The target is a NADAR domain-containing protein, possibly a single domain of it: MEKFTFFYRSQSPFSQWYPSVFIVDGVEFNCAEQYMMFKKAQLFGDEEAASKIMQAPTPREQKARGRSVRGFDQALWEANCRQFVYDGNYAKFTQNPNLLKHLLKTKGTTLVEASPTDTIWGVGLAETDARIRYRKSWRGTNWLGEILTRLREDAQQKEEQPS

The starting design is a 73-residue minibinder: QRRSRLKRFLKKFLKIALFAFENGNFERFQEFIGKVYDFLEDLGDEELVDEVEDYFHILYNEFMRRKRRRRRR

Structure prediction before any mutation:
């Protein structure tokens, strides 16, 4: 039977909003949401939005500024956003050993974002909803949970094949 | 008035929790912050939940910036 590790909200290290400092291509980010919104602005060539996202201290402001990115194309975003989220979380977890340890402790489970409202990155169900325990009953695609599960698997393979 | 006192109290607790986090007590930090969010949600004051969340993020960013400056010296 598939086992799940549920997470929800910014207090969880698995949340895009969890405070975490990491560097990608010489640019410092203060959480995975900031990286995702920055890459969104870059994808659509909106340099003003990219700058404002980097100046925003909180993920709430970063997300709001990402919603204002000019030239947005849903199809192009959907084709790229999961890779951006993977890349940001890769940097986040590999550059913060305590966070990576928490991710690796979830071995043998599928990570699931128990968001009652997010049906894309989460499952559209709260952890307290009994339906969350059955994948067939999910109301979302759990893209964040699936990405983090894959990232954990990739990190575990690297540790098992060092030489 | 009561809301302002609660904010000051929560800000003090967040500073203490962050010191514990910095010293490697990550699990205790997670439990503490989760309980704070659960308490605030039970009060039904969504604006206060957002304010505490934003304050914690700002505080964390400042602590990490100070920590990196010390290591670069």
């Amino acid at each position: 039977m598939e086992k799940f590790t549920f997470f929800y909200r910014s207090q969880s290290p698995f949340s895009q909003w969890y405070p975490s400092v990491f560097i990608v291509d010489g640019v410092e980010f203060n959480c995975a949401e900031q990286y995702m919104m920055f890459k969104k602005a870059q994808l659509f060539g909106d340099e003003e939005a990219a700058s404002k996202i980097m100046q925003a201290p909180t993920p709430r402001e970063q997300k709001a500024r990402g919603r204002s990115v000019r030239g947005f194309d849903q199809a192009l975003w959907e084709a790229n956003c999961r890779q951006f989220v993977y890349d940001g979380n890769y940097a986040k977890f590999t550059q913060n050993p305590n966070l990576l340890k928490h991710l690796l402790k979830t071995k043998g489970t599928t990570l699931v974002e128990a968001s009652p409202t997010d049906t894309i990155w989460g499952v559209g169900l709260a952890e307290t909803d009994a339906r969350i325990r059955y994948r067939k009953s999910w109301r979302g695609t759990n893209w964040l949970g699936e990405i983090l599960t894959r990232l954990r698997e990739d990190a575990q393979q690297k540790e098992e094949q060092p030489s | 008035q009561r809301r302002s006192r609660l904010k000051r109290f929560l800000k003090k607790f967040l500073k203490i929790a962050l010191f514990a986090f910095e010293n490697g007590n990550f699990e205790r930090f997670q439990e503490f912050i989760g309980k704070v969010y659960d308490f605030l949600e039970d009060l039904g004051d969504e604006e206060l939940v957002d304010e505490v969340e934003d304050y914690f993020h700002i505080l964390y960013n400042e602590f990490m910036r100070r920590k990196r400056r010390r290591r670069r010296r």

The site is built largely from target loops. Pro13, Trp17, Tyr18 and Pro19 offer rings to pack against, while Arg9, Arg60 and Lys105 present positive charges and Glu28 a negative one. The binder meets this surface with its second and third helices. All structures and binding outcomes described here are computed, and none is measured. Each step makes one or more replacements in the parent sequence, meaning the best design so far.

What does p.Glu41Lys do, given that binder Glu41, in helix 2, forms a salt bridge with target Arg9?

The variant outperforms the starting design in silico and becomes the parent sequence. Lys41 puts a positive charge near target Arg9, so the local contact does not explain the gain. Elsewhere, binder Gln30 acquires hydrogen bonds to target Tyr18 and the Gln11 backbone, which may outweigh the lost bridge.

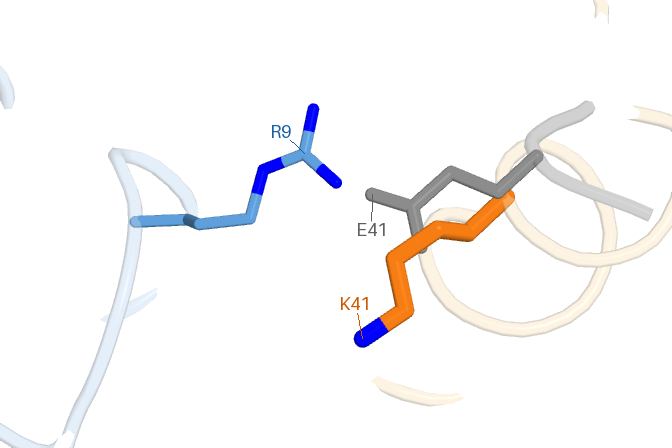
The replacement p.Glu41Lys beside target Arg9, with the old side chain gray, the new one orange and the target blue. Here and below, any dashes link polar atoms that lie close in one sampled model; the text counts only contacts that most of the models share.

Binder Phe21, in helix 1, only grazes target Asn98. How does p.Phe21Leu fare?

It outperforms the parent sequence in silico and is kept. Leu21 has no lasting contact with the target, although other contacts shift, with binder Asn61 regaining a hydrogen bond to the target Pro57 backbone. Any benefit is probably indirect, perhaps through how the helices settle together.

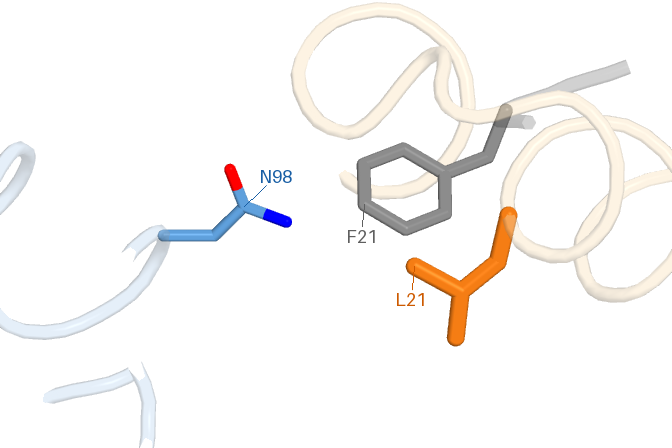
The replacement p.Phe21Leu, shown with target Asn98.

In helix 3, binder Phe56 rests against target Pro19. What follows from p.Phe56Pro?

In silico the design underperforms by a wide margin, and it is discarded. No reliable bound arrangement is predicted. Proline lacks the backbone amide hydrogen that a helix relies on, so it likely distorts a segment carrying much of the interface.

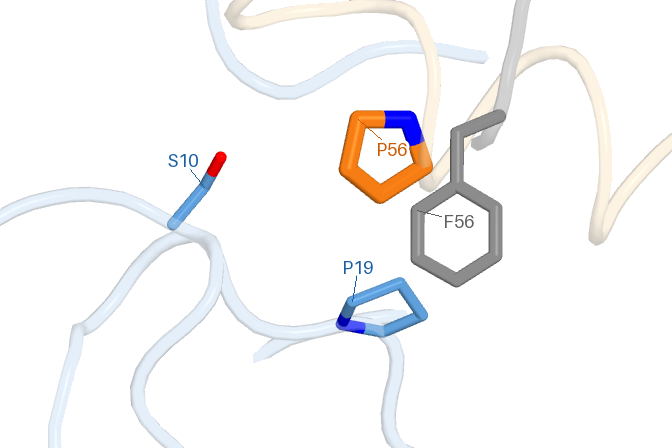
The replacement p.Phe56Pro, with target Ser10 and Pro19.

Does p.Ala17Val matter, when binder Ala17 in helix 1 makes no persistent contact with the target?

It does: the variant underperforms in silico, so alanine stays. Val17 has no persistent target contact either, leaving the result unexplained by the interface. Valine is bulkier and less suited to helices, and may disturb the binder's own fold.

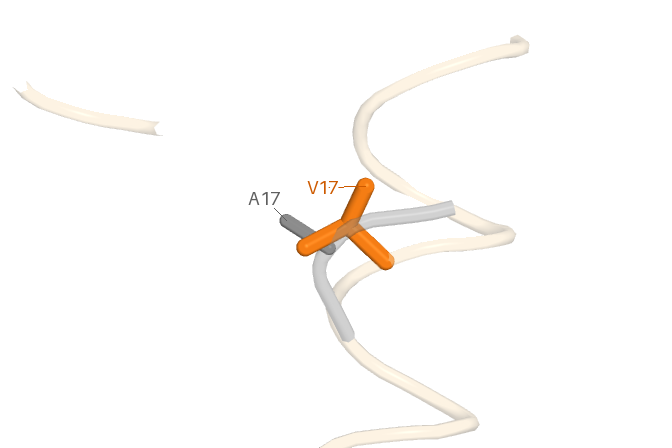
The replacement p.Ala17Val, with no target residue near enough to draw.

Binder Arg68, in helix 3, makes a salt bridge with target Glu28. What is the effect of p.Arg68Asn?

The two designs perform about equally in silico, and the parent sequence stands. The shorter, neutral Asn68 only brushes target Glu28, suggesting that this bridge contributes little.

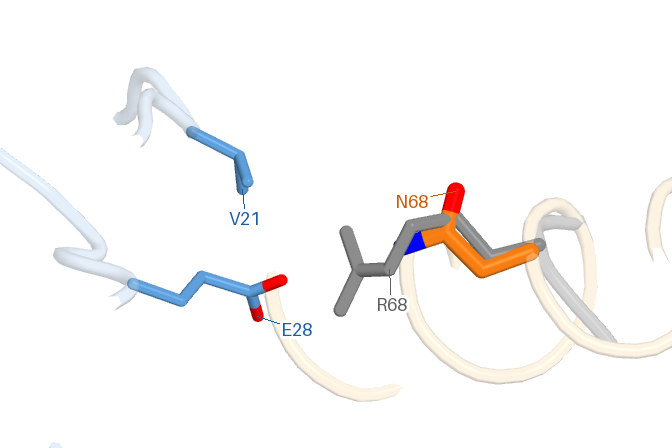
The replacement p.Arg68Asn, with target Val21 and Glu28.

What happens with p.Tyr60Arg, where the binder's helix 3 tyrosine lies against target Pro19 and Ser20?

This replacement heavily underperforms in silico and is dropped. The new arginine still reaches target Pro19 but no longer packs against Ser20. Aromatic rings stack well on proline, and a flexible, charged chain is probably a poor substitute for that flat face.

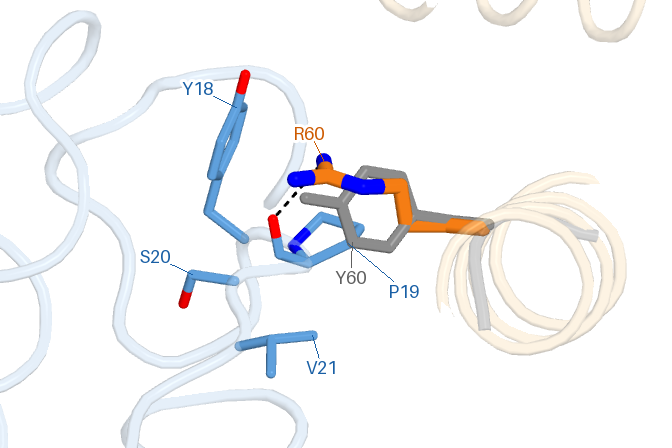
The replacement p.Tyr60Arg, with target Tyr18, Pro19, Ser20 and Val21.

Binder Ile33, in helix 2, skims target Gln11 and Tyr18. In helix 3, binder Asp50 and Glu53 both pair with target Arg60, and Glu53 also contacts target Ser10 and Trp17. Binder Asn61 meets target Asn30 and the Pro57 backbone. How does p.Ile33Glu/p.Asp50Tyr/p.Glu53Arg/p.Asn61Ser compare?

The combination greatly underperforms the parent sequence in silico, and none of it is retained. Binder Tyr50 and Arg53 form no salt bridges with target Arg60, and Arg53 sits near the like charge of target Arg9. Binder Glu33 and Ser61 make only glancing contacts, while Gln30 loses its hydrogen bonds. Poorer charge matching is a plausible cause, but no single replacement can be blamed.

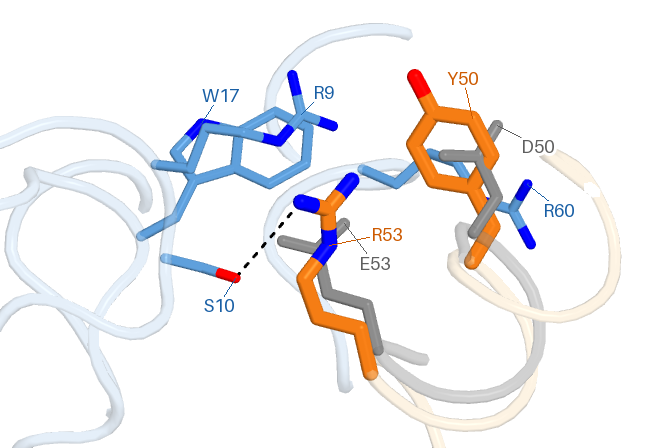
The replacements p.Glu53Arg and p.Asp50Tyr, with target Arg9, Ser10, Trp17 and Arg60.

What about p.Asn61Thr alone, replacing the binder residue that packs against target Asn30 and hydrogen bonds to the Pro57 backbone?

The result is roughly a tie in silico, so Asn61 remains. Thr61 keeps the packing but loses the hydrogen bond, and binder His57 gains hydrogen bonds to target Asn30. The original bond appears dispensable, or at least easily compensated.

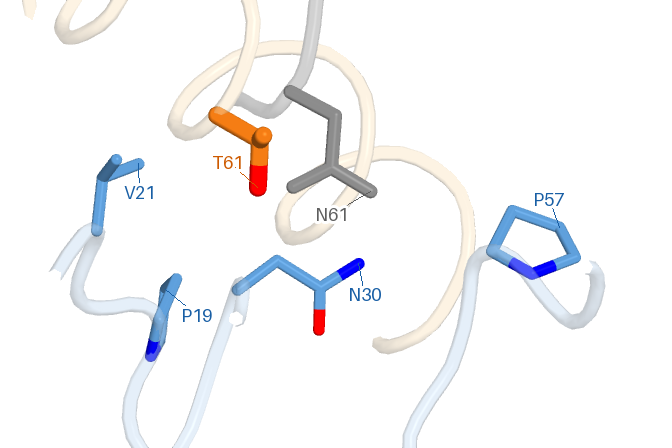
The replacement p.Asn61Thr, with target Pro19, Val21, Asn30 and Pro57.

From helix 2, binder Gln30 lies against target Pro13 and Tyr18 and hydrogen bonds to Tyr18 and the Gln11 backbone. Where does p.Gln30Val lead?

It leads to a design that underperforms sharply in silico and is set aside. Val30 touches target Gln11 and Tyr18, but its side chain cannot hydrogen bond. Nearby, binder Phe26 loses its packing with target Asn98 and Leu99, and binder Glu27 its bridge to target Lys105. Glutamine's reach and amide group seem to hold this stretch in position.

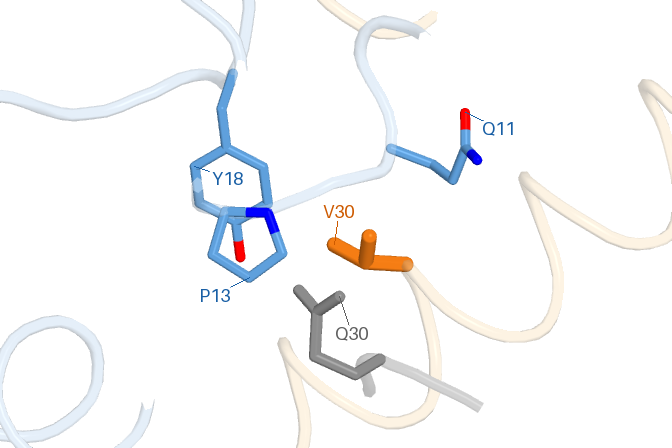
The replacement p.Gln30Val, with target Gln11, Pro13 and Tyr18.

How does the design respond to p.Phe56Tyr, which adds a hydroxyl to a binder ring resting on target Pro19?

Tyrosine underperforms phenylalanine in silico and is not adopted. The contact with target Pro19 survives and some packing is gained elsewhere, so the contacts offer no clear explanation. The hydroxyl may be partly buried without a partner.

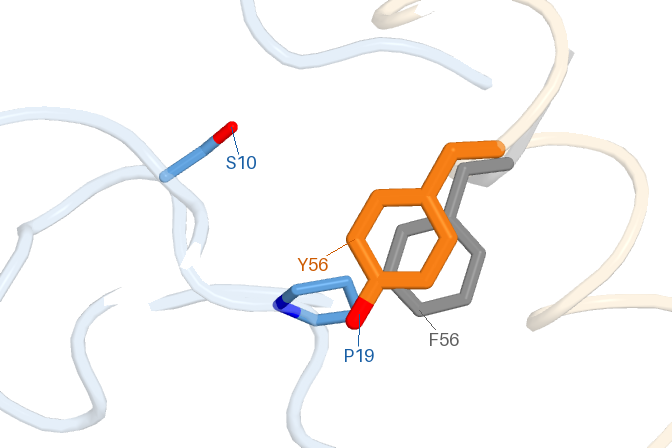
The replacement p.Phe56Tyr, with target Ser10 and Pro19.

Binder Val49, in helix 3, scarcely reaches target Arg9. What comes of p.Val49Tyr?

The new design outperforms the parent sequence in silico and takes its place. Tyr49 both packs against target Arg9 and hydrogen bonds to it. The longer side chain probably spans a gap that valine leaves open, offering arginine a ring and a hydroxyl.

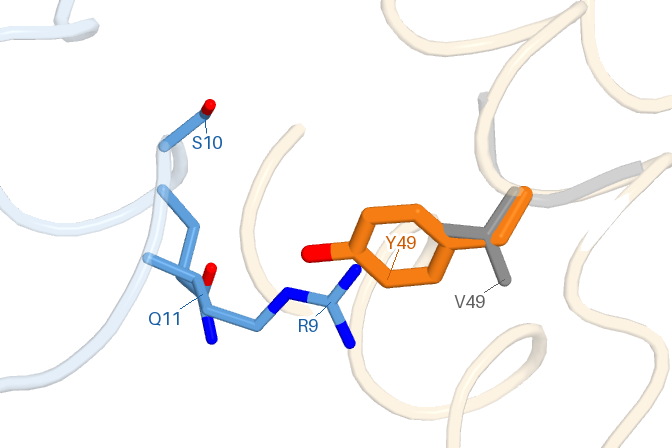
The replacement p.Val49Tyr, with target Arg9, Ser10 and Gln11.

Binder Glu46, also in helix 3, forms a salt bridge with target Arg9. Does shortening it through p.Glu46Asp change anything?

Performance in silico is essentially unchanged, and Glu46 is retained. Asp46 has no sustained target contact, which implies that this bridge is not a major support.

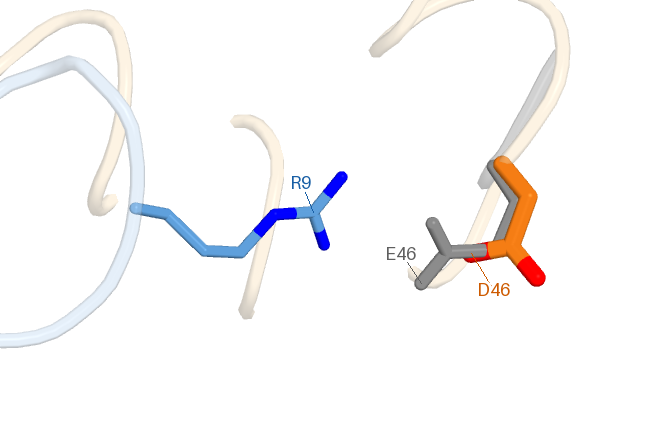
The replacement p.Glu46Asp, shown with target Arg9.

What is the result of p.Asp50Ser, when binder Asp50 engages target Arg60 through packing, a salt bridge and a backbone hydrogen bond?

The variant runs about level with the parent sequence in silico and is not carried forward. Ser50 preserves the backbone bond and makes a side-chain hydrogen bond to target Arg60. A small polar group apparently serves about as well as a charge here.

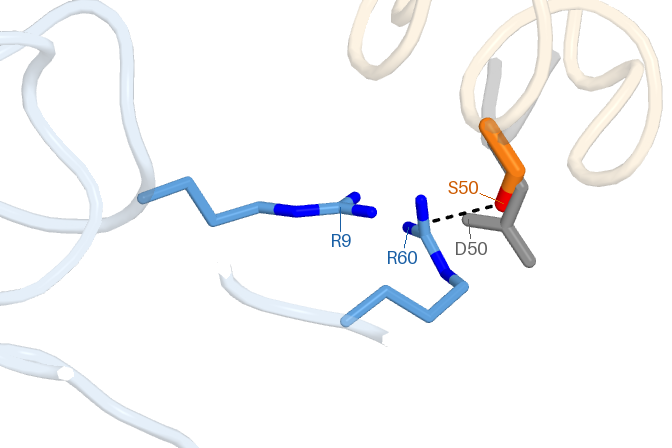
The replacement p.Asp50Ser, with target Arg9 and Arg60.

Binder Tyr60 still covers target Pro19 and Ser20. How does a small side chain, p.Tyr60Ser, perform there?

Serine underperforms severely in silico, so tyrosine stays. Ser60 contacts target Pro19 but gives up the packing with target Ser20, and binder Gln30 loses its bond to the target Gln11 backbone. Since both a long and a short substitute fare poorly, the aromatic ring is probably what matters.

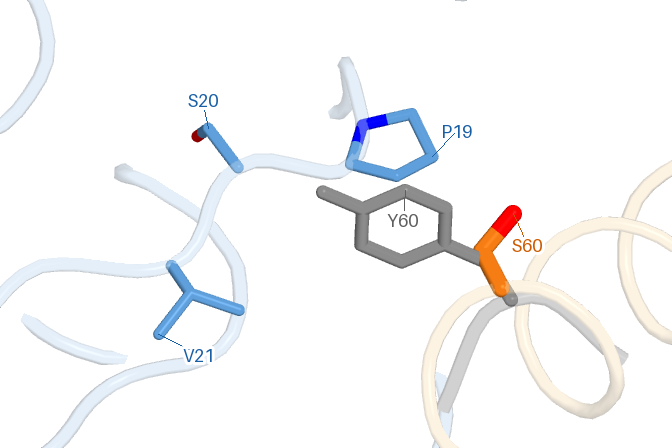
The replacement p.Tyr60Ser, with target Pro19, Ser20 and Val21.

Binder Asp54, in helix 3, sits against target Thr58 and forms a salt bridge with target Arg60. What does p.Asp54Asn bring?

In silico it underperforms by a large margin, leaving the parent sequence in place. Asn54 maintains the contact with target Thr58 but loses the bridge. Because the two side chains have nearly the same shape, charge is the likely reason, in contrast to binder position 50, which faces the same arginine.

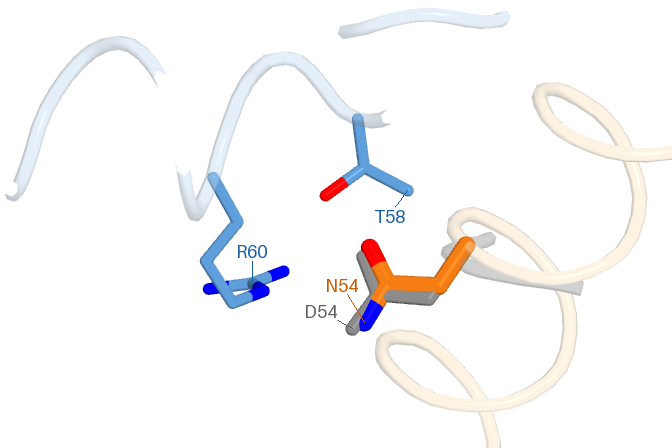
The replacement p.Asp54Asn, with target Thr58 and Arg60.

Binder Asn23, in helix 1, has no regular target partner, and binder Tyr37, in helix 2, leans on target Ser10 and Gln11. In helix 3, binder Asn61 bonds to the target Pro57 backbone and binder Met64 touches target Val21. What happens with p.Asn23Asp/p.Tyr37Phe/p.Asn61Val/p.Met64Ile?

Together they outperform the parent sequence in silico, and all four are kept. Binder Val61 packs against target Pro19 and Asn30, binder Ile64 against target Val21, and binder Phe37 against target Gln11, while Asp23 still lacks a partner. The binder shifts on the site: its Phe26 gains contact with target Pro13 and His102, and its Glu46 and Tyr49 release target Arg9. Better nonpolar packing may explain the gain, but the credit cannot be divided among the replacements.

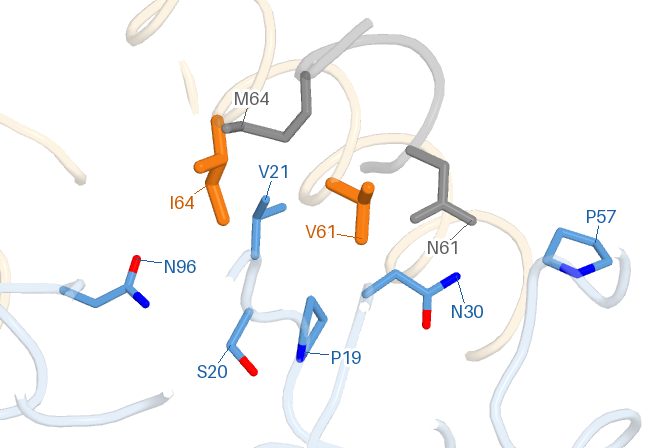
The replacements p.Asn61Val and p.Met64Ile, with target Pro19, Ser20, Val21, Asn30, Pro57 and Asn96.

That design is the best overall and far outperforms the start in silico, with a confidently predicted interface. It carries p.Phe21Leu/p.Asn23Asp/p.Tyr37Phe/p.Glu41Lys/p.Val49Tyr/p.Asn61Val/p.Met64Ile.

Its sequence is: QRRSRLKRFLKKFLKIALFALEDGNFERFQEFIGKVFDFLKDLGDEELYDEVEDYFHILYVEFIRRKRRRRRR

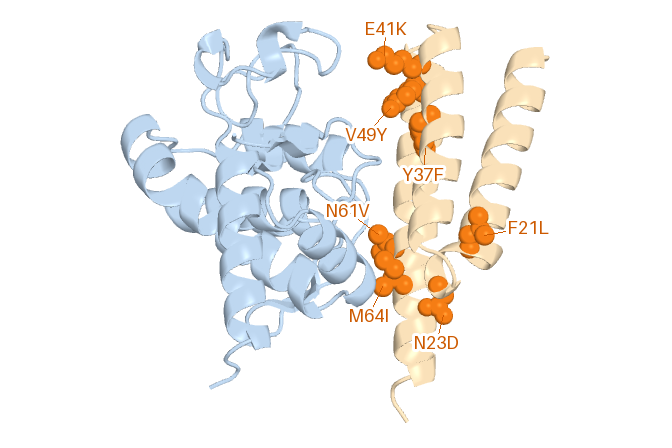
The whole final complex, with the target pale blue, the binder pale orange and side chains that differ from the start as orange spheres.

The predictions favor a binder with three well-supported anchors: glutamine at position 30 to hydrogen bond with target Tyr18 and the Gln11 backbone, a negative charge at 54 facing target Arg60, and an aromatic ring at 60 against target Pro19. At binder position 56 they prefer phenylalanine to either substitute tried. Binder Phe26, Glu53 and His57 also make broad modelled contacts, though none is tested alone.

They also favor leucine at binder position 21, lysine at 41 and tyrosine at 49, which ends up hydrogen bonded to target Gln11. Nonpolar side chains at 37, 61 and 64 are supported only as a group, together with Asp23. The binder's salt bridges from positions 46, 50 and 68 each appear expendable. What the predictions disfavor is proline within helix 3, valine at 17, a combined change that strips acidic residues from around target Arg60, and the loss of the amide, charge or ring at the three anchors.